Side-chain swaps in a nanobody directed at Chlamydiota thioredoxin

The site around the active-site cysteines of Chlamydiota thioredoxin posed a mixed chemical problem: a binder had to cover nonpolar side chains while supplying hydrogen-bond partners for the backbone groups that it shielded from water. No experimental measurements were involved, and all structures and binding outcomes were computed predictions.

Target sequence: MSEFIKEILEDDFDKETRQGTMLIDFFADWCGPCRQLTPILEEVAKEVKEVNFIKINIDAAQTVAARLEITSIPTLVLLKDGKEVDRVVGLIEADDLKTFLAKA

Starting nanobody: QVQLVESGGGLVQAGGSLRLSCAASRSTVRIYKMGWYRQAPGKQRELVADITSGGTTNYADSVKGRFTIARDNAKNTAYLQMNSLKPEDTAVYYCNALAEDGSVFELWGQGTQVTVSS

Here is the predicted structure of the unmutated complex.
């Protein structure tokens, strides 16, 4: 598991996302674009230390995924102190991701 | 937003047949691949079959020779013909697509129950 991206379980979602700046990668093991996104997230996480990078597998977190209306993946959700700032659907390049993170 | 509209499930006797359909709701999205995954209670979602826009098919070993996937690119619609159904085919079948609209993503429909009785 990546040192820079913490995988969380559904039962821990609310606790883990309550405060701070969080980028959440909603993914699944069968998702090709999700696998392509991982090295990009790792690269950006090394540079942007003020953002907490986490990921959650939608196959094991169907209640959270439904609550946040996740219907396509990868979906990146940006939270600030538990509140959603914005989200992006699909594979994204490192520069665009850094621009997205600056919204928080 | 693109959505997948699914139909065709139901209850059928073992040895019977069903045909699933899945249509993408918007023509402006490029759909590279369409197919089905299935999930039985307590099990992980598994690939059943998929088909690329170029017509290349892929099948799980457990369904080869019994299931046939086809695609109508003009309608952005895929079809899964399921023959010789067995009780172990009982699951929720999720239509899945690999798509692009600015960026590349995968999406799924809400699922269609298929129940095969002995």
């Amino acid at each position: 598991m990546s040192e820079f991206i913490k995988e969380i379980l559904e039962d821990d979602f609310d606790k883990e996302t309550r405060q701070g700046t969080m980028l959440i990668d909603f993914f699944a093991d069968w998702c090709g674009p999700c696998r392509q996104l991982t090295p990009i997230l790792e690269e950006v996480a090394k540079e942007v230390k003020e953002v907490n990078f986490i990921k959650i597998n939608i196959d094991a977190a169907q209640t959270v995924a439904a609550r946040l209306e996740i219907t396509s993946i990868p979906t990146l959700v940006l939270l600030k102190d538990g509140k959603e700032v914005d989200r992006v659907v699909g594979l994204i390049e490192a520069d665009d991701l850094k621009t997205f993170l600056a919204k928080a | 937003q693109v959505q997948l509209v699914e139909s065709g499930g139901g209850l059928v006797q073992a040895g019977g047949s069903l045909r699933l359909s899945c249509a993408a709701s918007r023509s402006t999205v490029r759909i590279y691949k369409m197919g089905w995954y299935r999930q039985a209670p307590g099990k992980q979602r598994e690939l059943v079959a998929d088909i690329t826009s170029g017509g290349t098919t892929n099948y799980a070993d457990s369904v080869k020779g019994r299931f046939t996937i086809a695609r109508d690119n003009a309608k952005n619609t895929a079809y899964l013909q399921m023959n010789s159904l067995k009780p172990e085919d009982t699951a929720v079948y999720y239509c899945n697509a690999l798509a692009e609209d600015g960026s590349v993503f995968e999406l799924w429909g809400q699922g269609t129950q298929v129940t095969v009785s002995s």

Numbering ran sequentially along each chain, without an antibody scheme. In the starting model, binder residues 103 to 107 of the CDR3 loop lay across the site, while framework residues Y37, R45 and W108 gathered around target W30. Every swap was made in the binder, and each variant was compared with the template, the best design up to that point.

1. The verdict on the L98->M, F105->P variant was severely impaired predicted binding. In the template, L98 rested against target P33, and F105 against target S72 and V89. The variant could not be placed reliably on the target. Proline removed an aromatic ring and restricted the backbone, while methionine offered a more flexible chain than leucine, and either change could have loosened the fit.

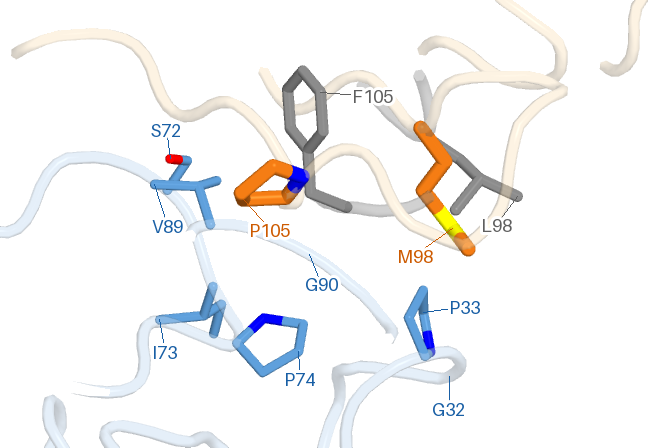
F105->P and L98->M laid onto the template's pose near target P33, S72 and V89, with old side chains gray, new ones orange and target residues blue. The close-ups each come from a single predicted structure, whose polar contacts are dashed; the description keeps to bonds found in a majority of the models.

2. The binder carrying V29->S and M34->L was predicted to outperform the template. These CDR1 swaps exchanged a nonpolar side chain for a small hydroxyl-bearing one, and a flexible thioether for a branched hydrocarbon. Neither position made persistent contact with the target before or after, so the contacts did not explain the gain. Both swaps were carried forward in the new template.

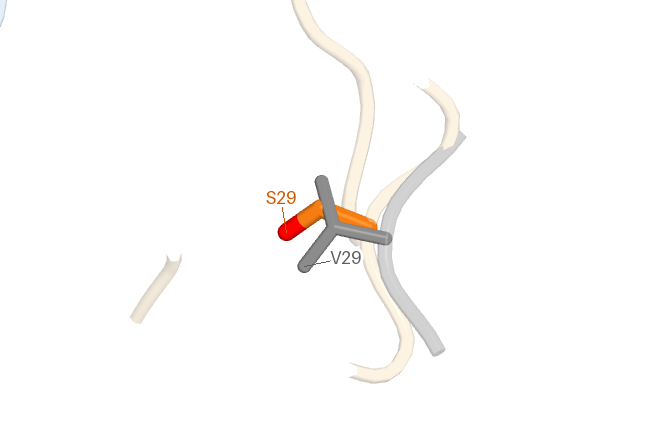
V29->S, with no target residue near enough to be drawn.

3. With S103->R and F105->W, the binder was a far weaker predicted hit than the template. S103 had hydrogen-bonded to the backbone of target V89 and lain against target G90, close to where F105 met the target. No dependable bound arrangement emerged. Both replacements were larger, which suggested crowding along this stretch of target backbone.

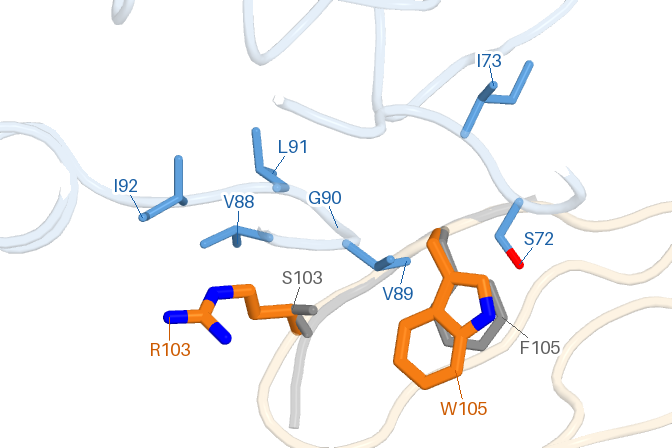
F105->W and S103->R beside target S72, V89, G90 and L91.

4. The L98->I, E106->M variant, built from the template, was computed to be much the weaker binder. E106 had contacted target W30 and P33, hydrogen-bonded to the backbone of target G32, and paired main chain to main chain with target I73. The variant's position was uncertain. Methionine lacked the carboxylate that probably engaged target G32, and the earlier branching of isoleucine may have disturbed the contact of L98 with target P33.

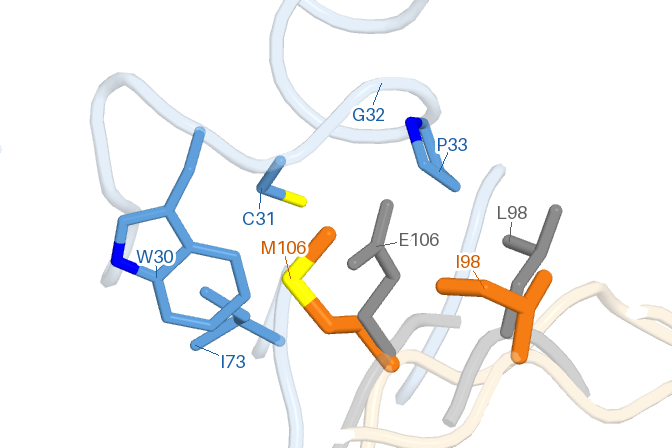
E106->M and L98->I superimposed on the template's pose, with target W30, G32, P33 and I73.

5. Incorporating N96->K and F105->N was predicted to reduce affinity sharply. N96, in CDR3, had only grazed target W30, whereas F105 had lain against target S72 and V89. The modelling gave no trustworthy complex. A small amide was probably a poor substitute for the phenyl ring, although a new positive charge near the target's tryptophan could also have contributed.

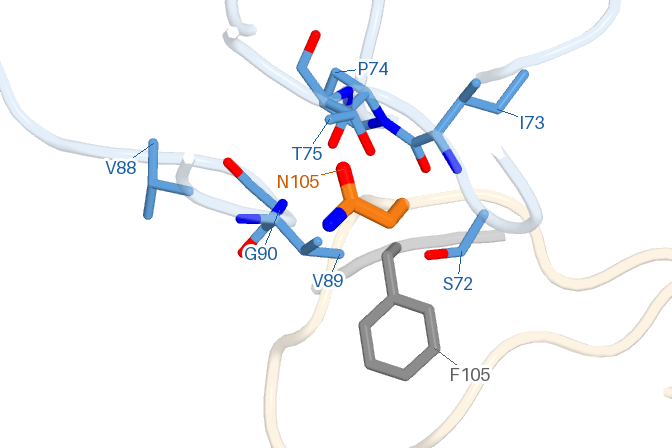
F105->N overlaid on the template's pose near target S72, P74 and V89.

6. The V104->I, E106->L variant looked, in the prediction, like a long step backward. V104 had touched target P33 and shared a main-chain hydrogen bond with target L91, but no clear binding mode remained for comparison. Isoleucine was a modest enlargement of valine. Leucine at 106 was the more drastic chemical change, since its side chain could not bond to target G32, although the effects were not separated.

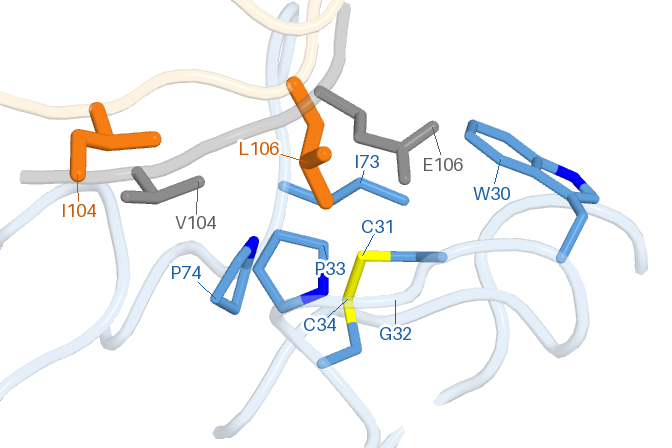
E106->L and V104->I set on the template's pose, with target W30, G32 and P33.

7. For F105->Y with L107->Y, the computed verdict was a greatly impaired binder. F105 and L107 had both leaned on target S72, and the variant could not be positioned with confidence. The added hydroxyl at 105 may have lacked a partner, or two neighbouring phenol rings may have been too bulky for this surface.

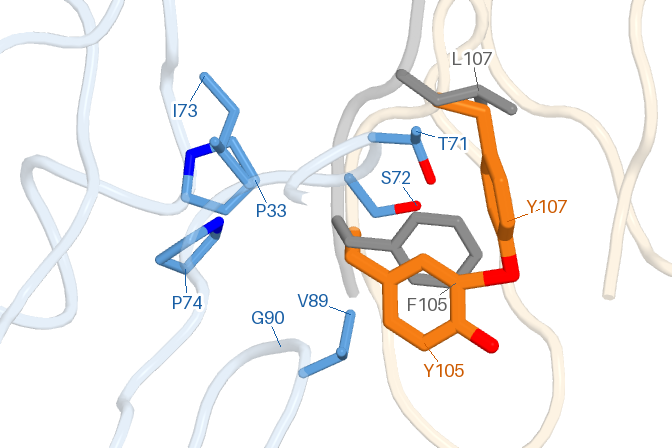
F105->Y and L107->Y near target T71, S72 and V89.

8. Carrying E106->K and L107->I, the binder fell far short of the template in predicted binding. Its placement was too uncertain to show whether the contacts with target G32 and S72 survived. Lysine reversed the charge at 106 and could not accept a hydrogen bond from the target's backbone, a plausible cause of the loss, though the reshaped side chain at 107 may have added to it.

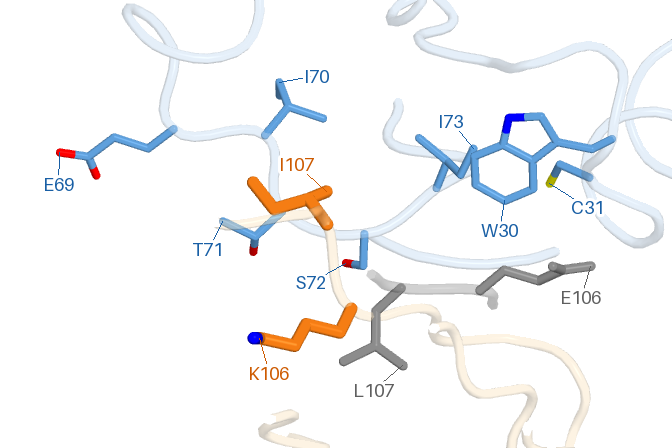
E106->K and L107->I laid onto the template's pose beside target W30, S72 and I73.

9. The binder with N96->P and L107->I was a weaker predicted hit than the template. P96 still only brushed target W30, but I107 reached target W30, T71 and I73 as well as S72, and the nanobody shifted. Binder D101 and V104 formed new main-chain hydrogen bonds with target L91 and I73, respectively, and W108 met target Q62. Meanwhile, R45 lost its salt bridge to target D59, and S103 lost its hold on target V89 and G90. The loop seemed to have slipped in register, gaining contacts that did not repay those surrendered.

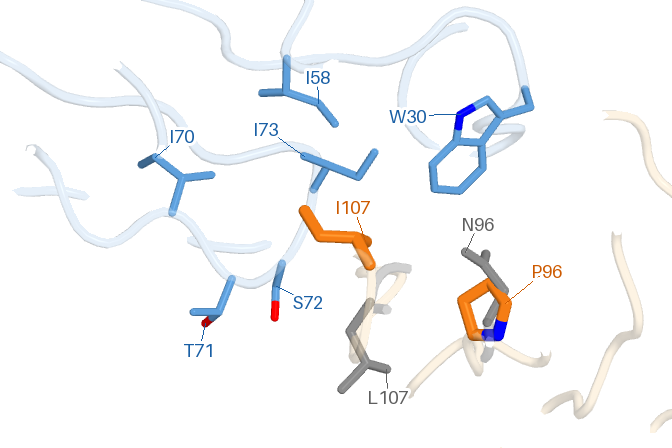
L107->I and N96->P with target W30, T71, S72 and I73.

10. Derived from the same template, the L98->Y, E106->Q variant was modelled as a far weaker binder. No reliable complex replaced the one in which L98 and E106 both met target P33. Glutamine kept the length of glutamate but lost its charge, which may have mattered at the start of the target helix containing G32, where backbone amides can favor an anion. The bulky tyrosine was an equally possible cause.

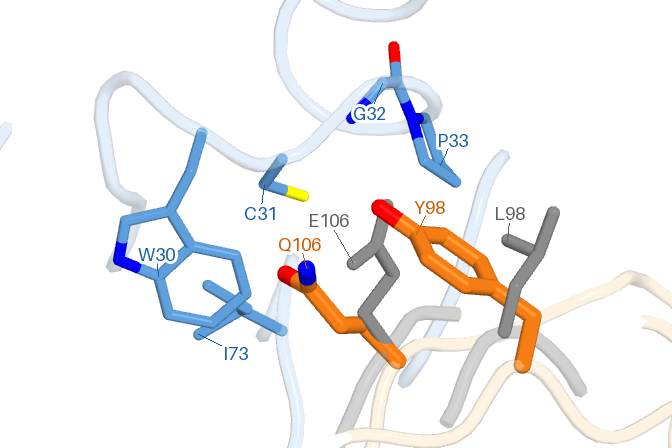
E106->Q and L98->Y overlaid on the template's pose near target W30, G32 and P33.

11. Introducing V104->A and E106->D lowered the expected affinity greatly. Both original residues had touched target P33 while their main chains bonded to the target, and the variant had no well-defined position. Aspartate kept the charge but perhaps could not reach target G32, while alanine offered less nonpolar surface to target P33.

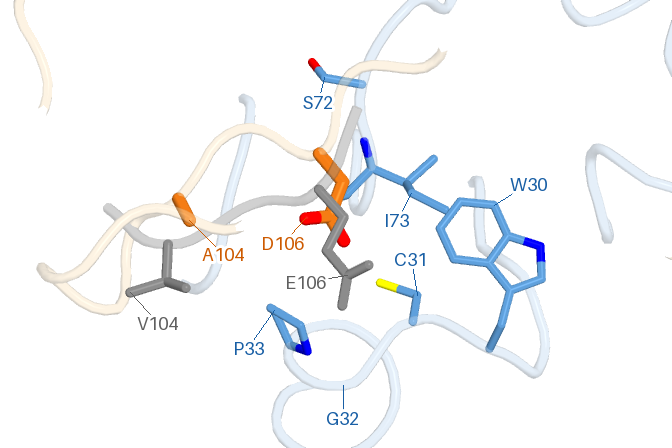
E106->D and V104->A placed on the template's pose, with target G32, P33 and I73.

12. The N96->Y, S103->M variant looked like a major setback for predicted binding. Methionine removed the hydroxyl that probably linked S103 to the backbone of target V89, and tyrosine put a large ring where N96 had skimmed target W30. With no credible bound model, a lost hydrogen bond and crowding both remained possible explanations.

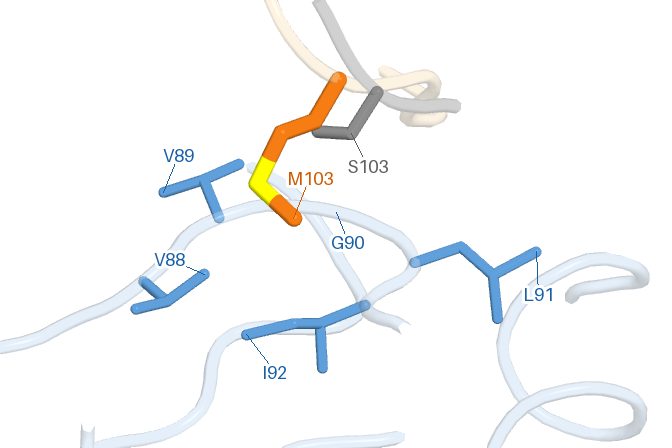
S103->M beside target V89, G90 and L91.

13. The verdict for N96->Q with F105->G was a heavy loss of predicted binding. Glutamine lengthened the amide near target W30, while glycine removed the entire side chain that had covered target S72 and V89. The binding mode was unresolved, but an uncovered surface and a more mobile loop were reasonable suspects.

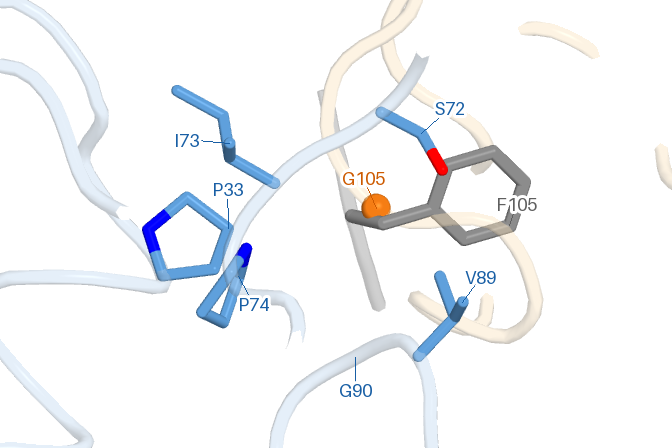
F105->G superimposed on the template's pose near target S72, P74 and V89.

14. The binder bearing S103->R and F105->P was predicted to underperform the template by a wide margin. It gave up both the hydroxyl and the ring that had faced target V89, and no convincing complex was obtained. Each swap had fared similarly with a different partner, but neither had been examined alone, so their shares were unknown.

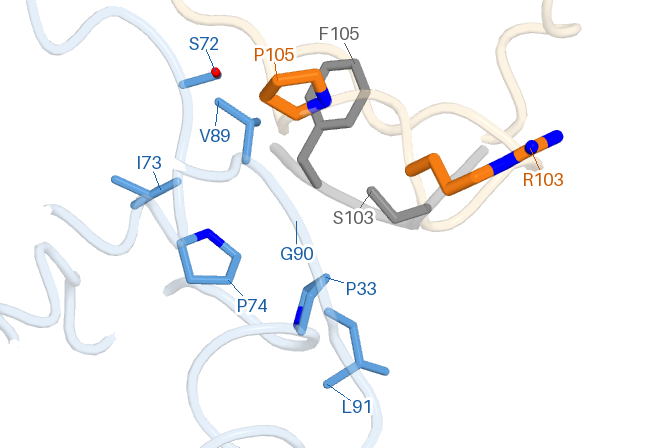
S103->R and F105->P laid onto the template's pose, with target S72, V89 and G90.

15. With L98->P and S103->A, the nanobody was a much weaker computed hit than the template. Its contacts could not be assigned reliably. Proline may have distorted the base of CDR3, where leucine had met target P33, and alanine, although small, had no hydroxyl to offer the backbone of target V89.

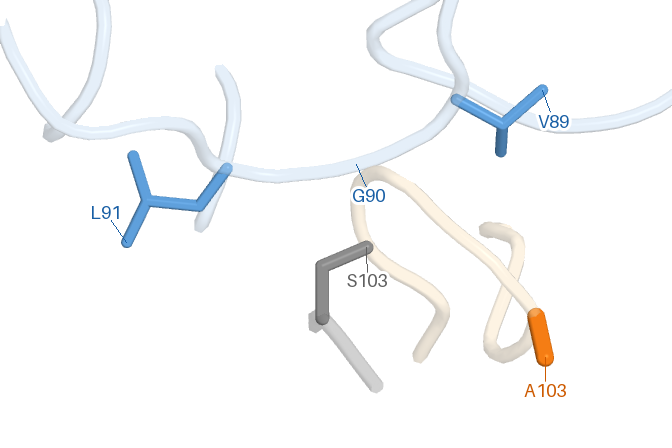
S103->A set on the template's pose beside target V89, G90 and L91.

16. The S103->T, V104->L variant was built from the template and was predicted to be the stronger binder. T103 kept the hydrogen bond to target V89 and the contact with target G90, and additionally reached target L91. L104 preserved both the contact with target P33 and the main-chain bond to target L91. Slightly more nonpolar surface with the hydrogen bonds intact probably accounted for the gain, though neither swap could be credited alone. This variant became the template.

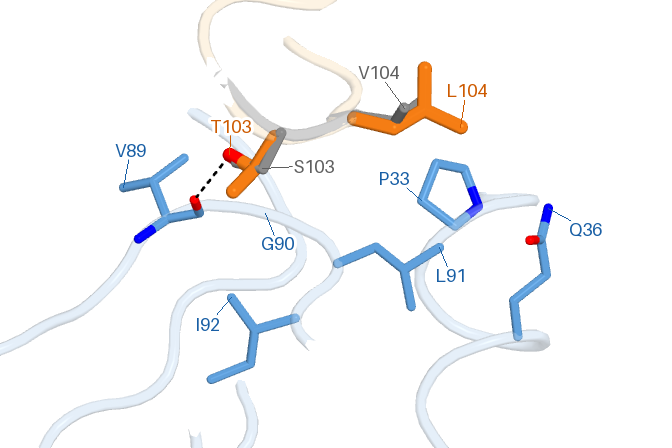
V104->L and S103->T near target P33, V89, G90 and L91.

17. Incorporating L104->D and E106->L was expected to cut affinity severely. In the new template, L104 lay against target P33, and E106 met target W30, C31 and P33 while bonding to target G32. The variant found no secure placement. The swaps probably mismatched both sites, presenting a charge to the nonpolar proline and a hydrocarbon to the polar backbone.

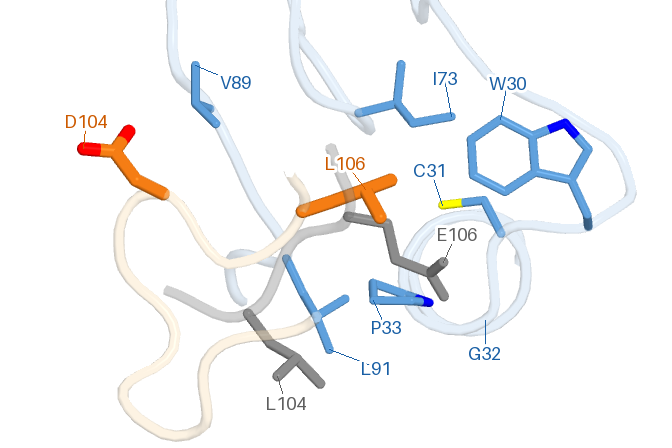
E106->L and L104->D overlaid on the template's pose, with target W30, G32, P33 and L91.

18. The N96->F, F105->H variant looked like a large step backward in modelled binding. N96 sat against target W30 in this template, whereas F96 made no lasting contact with the target despite its aromatic ring. H105 retained the contact with target V89 but lost that with target S72, suggesting that the smaller, more polar ring filled the space less well. Either loss could have mattered, and the template was kept.

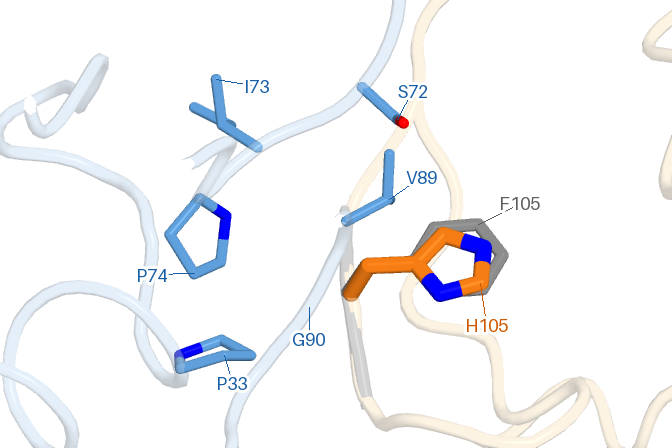
F105->H near target S72, P74 and V89.

The best design overall was variant 16, which carried V29->S, M34->L, S103->T and V104->L. It was predicted to bind far better than the starting nanobody, although confidence in its modelled interface was only moderate.

Final sequence: QVQLVESGGGLVQAGGSLRLSCAASRSTSRIYKLGWYRQAPGKQRELVADITSGGTTNYADSVKGRFTIARDNAKNTAYLQMNSLKPEDTAVYYCNALAEDGTLFELWGQGTQVTVSS

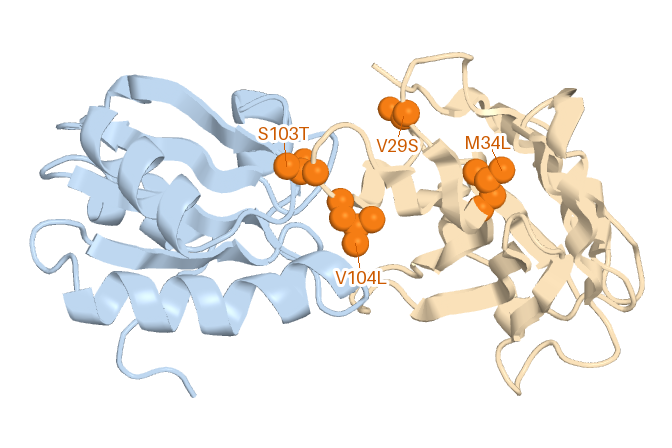
The whole final complex, with the target pale blue, the binder pale orange and the side chains that differ from the start as orange spheres.

The predictions favored a binder whose CDR3 bonded to the target's backbone, through the main chains of residues 104 and 106 to target L91 and I73. Around target W30, the preferred arrangement kept binder Y37, R45, N96 and W108, with the salt bridge from R45 to target D59 intact. It placed a small hydroxyl-bearing side chain at 103 and an aliphatic one at 104, threonine and leucine being the best pair tried. It also retained phenylalanine at 105 against target S72 and V89, glutamate at 106 toward target G32, and leucines at 98 and 107. Away from the interface, binder S29 and L34 were favored together.

Every variant that altered binder position 96, 98, 105, 106 or 107 was predicted to bind less well, though the paired swaps left individual blame uncertain. On that evidence, the predictions argued against long side chains at 103, a charge at 104, proline within CDR3, any replacement of the phenyl ring at 105, and changes to the charge or reach of the glutamate at 106.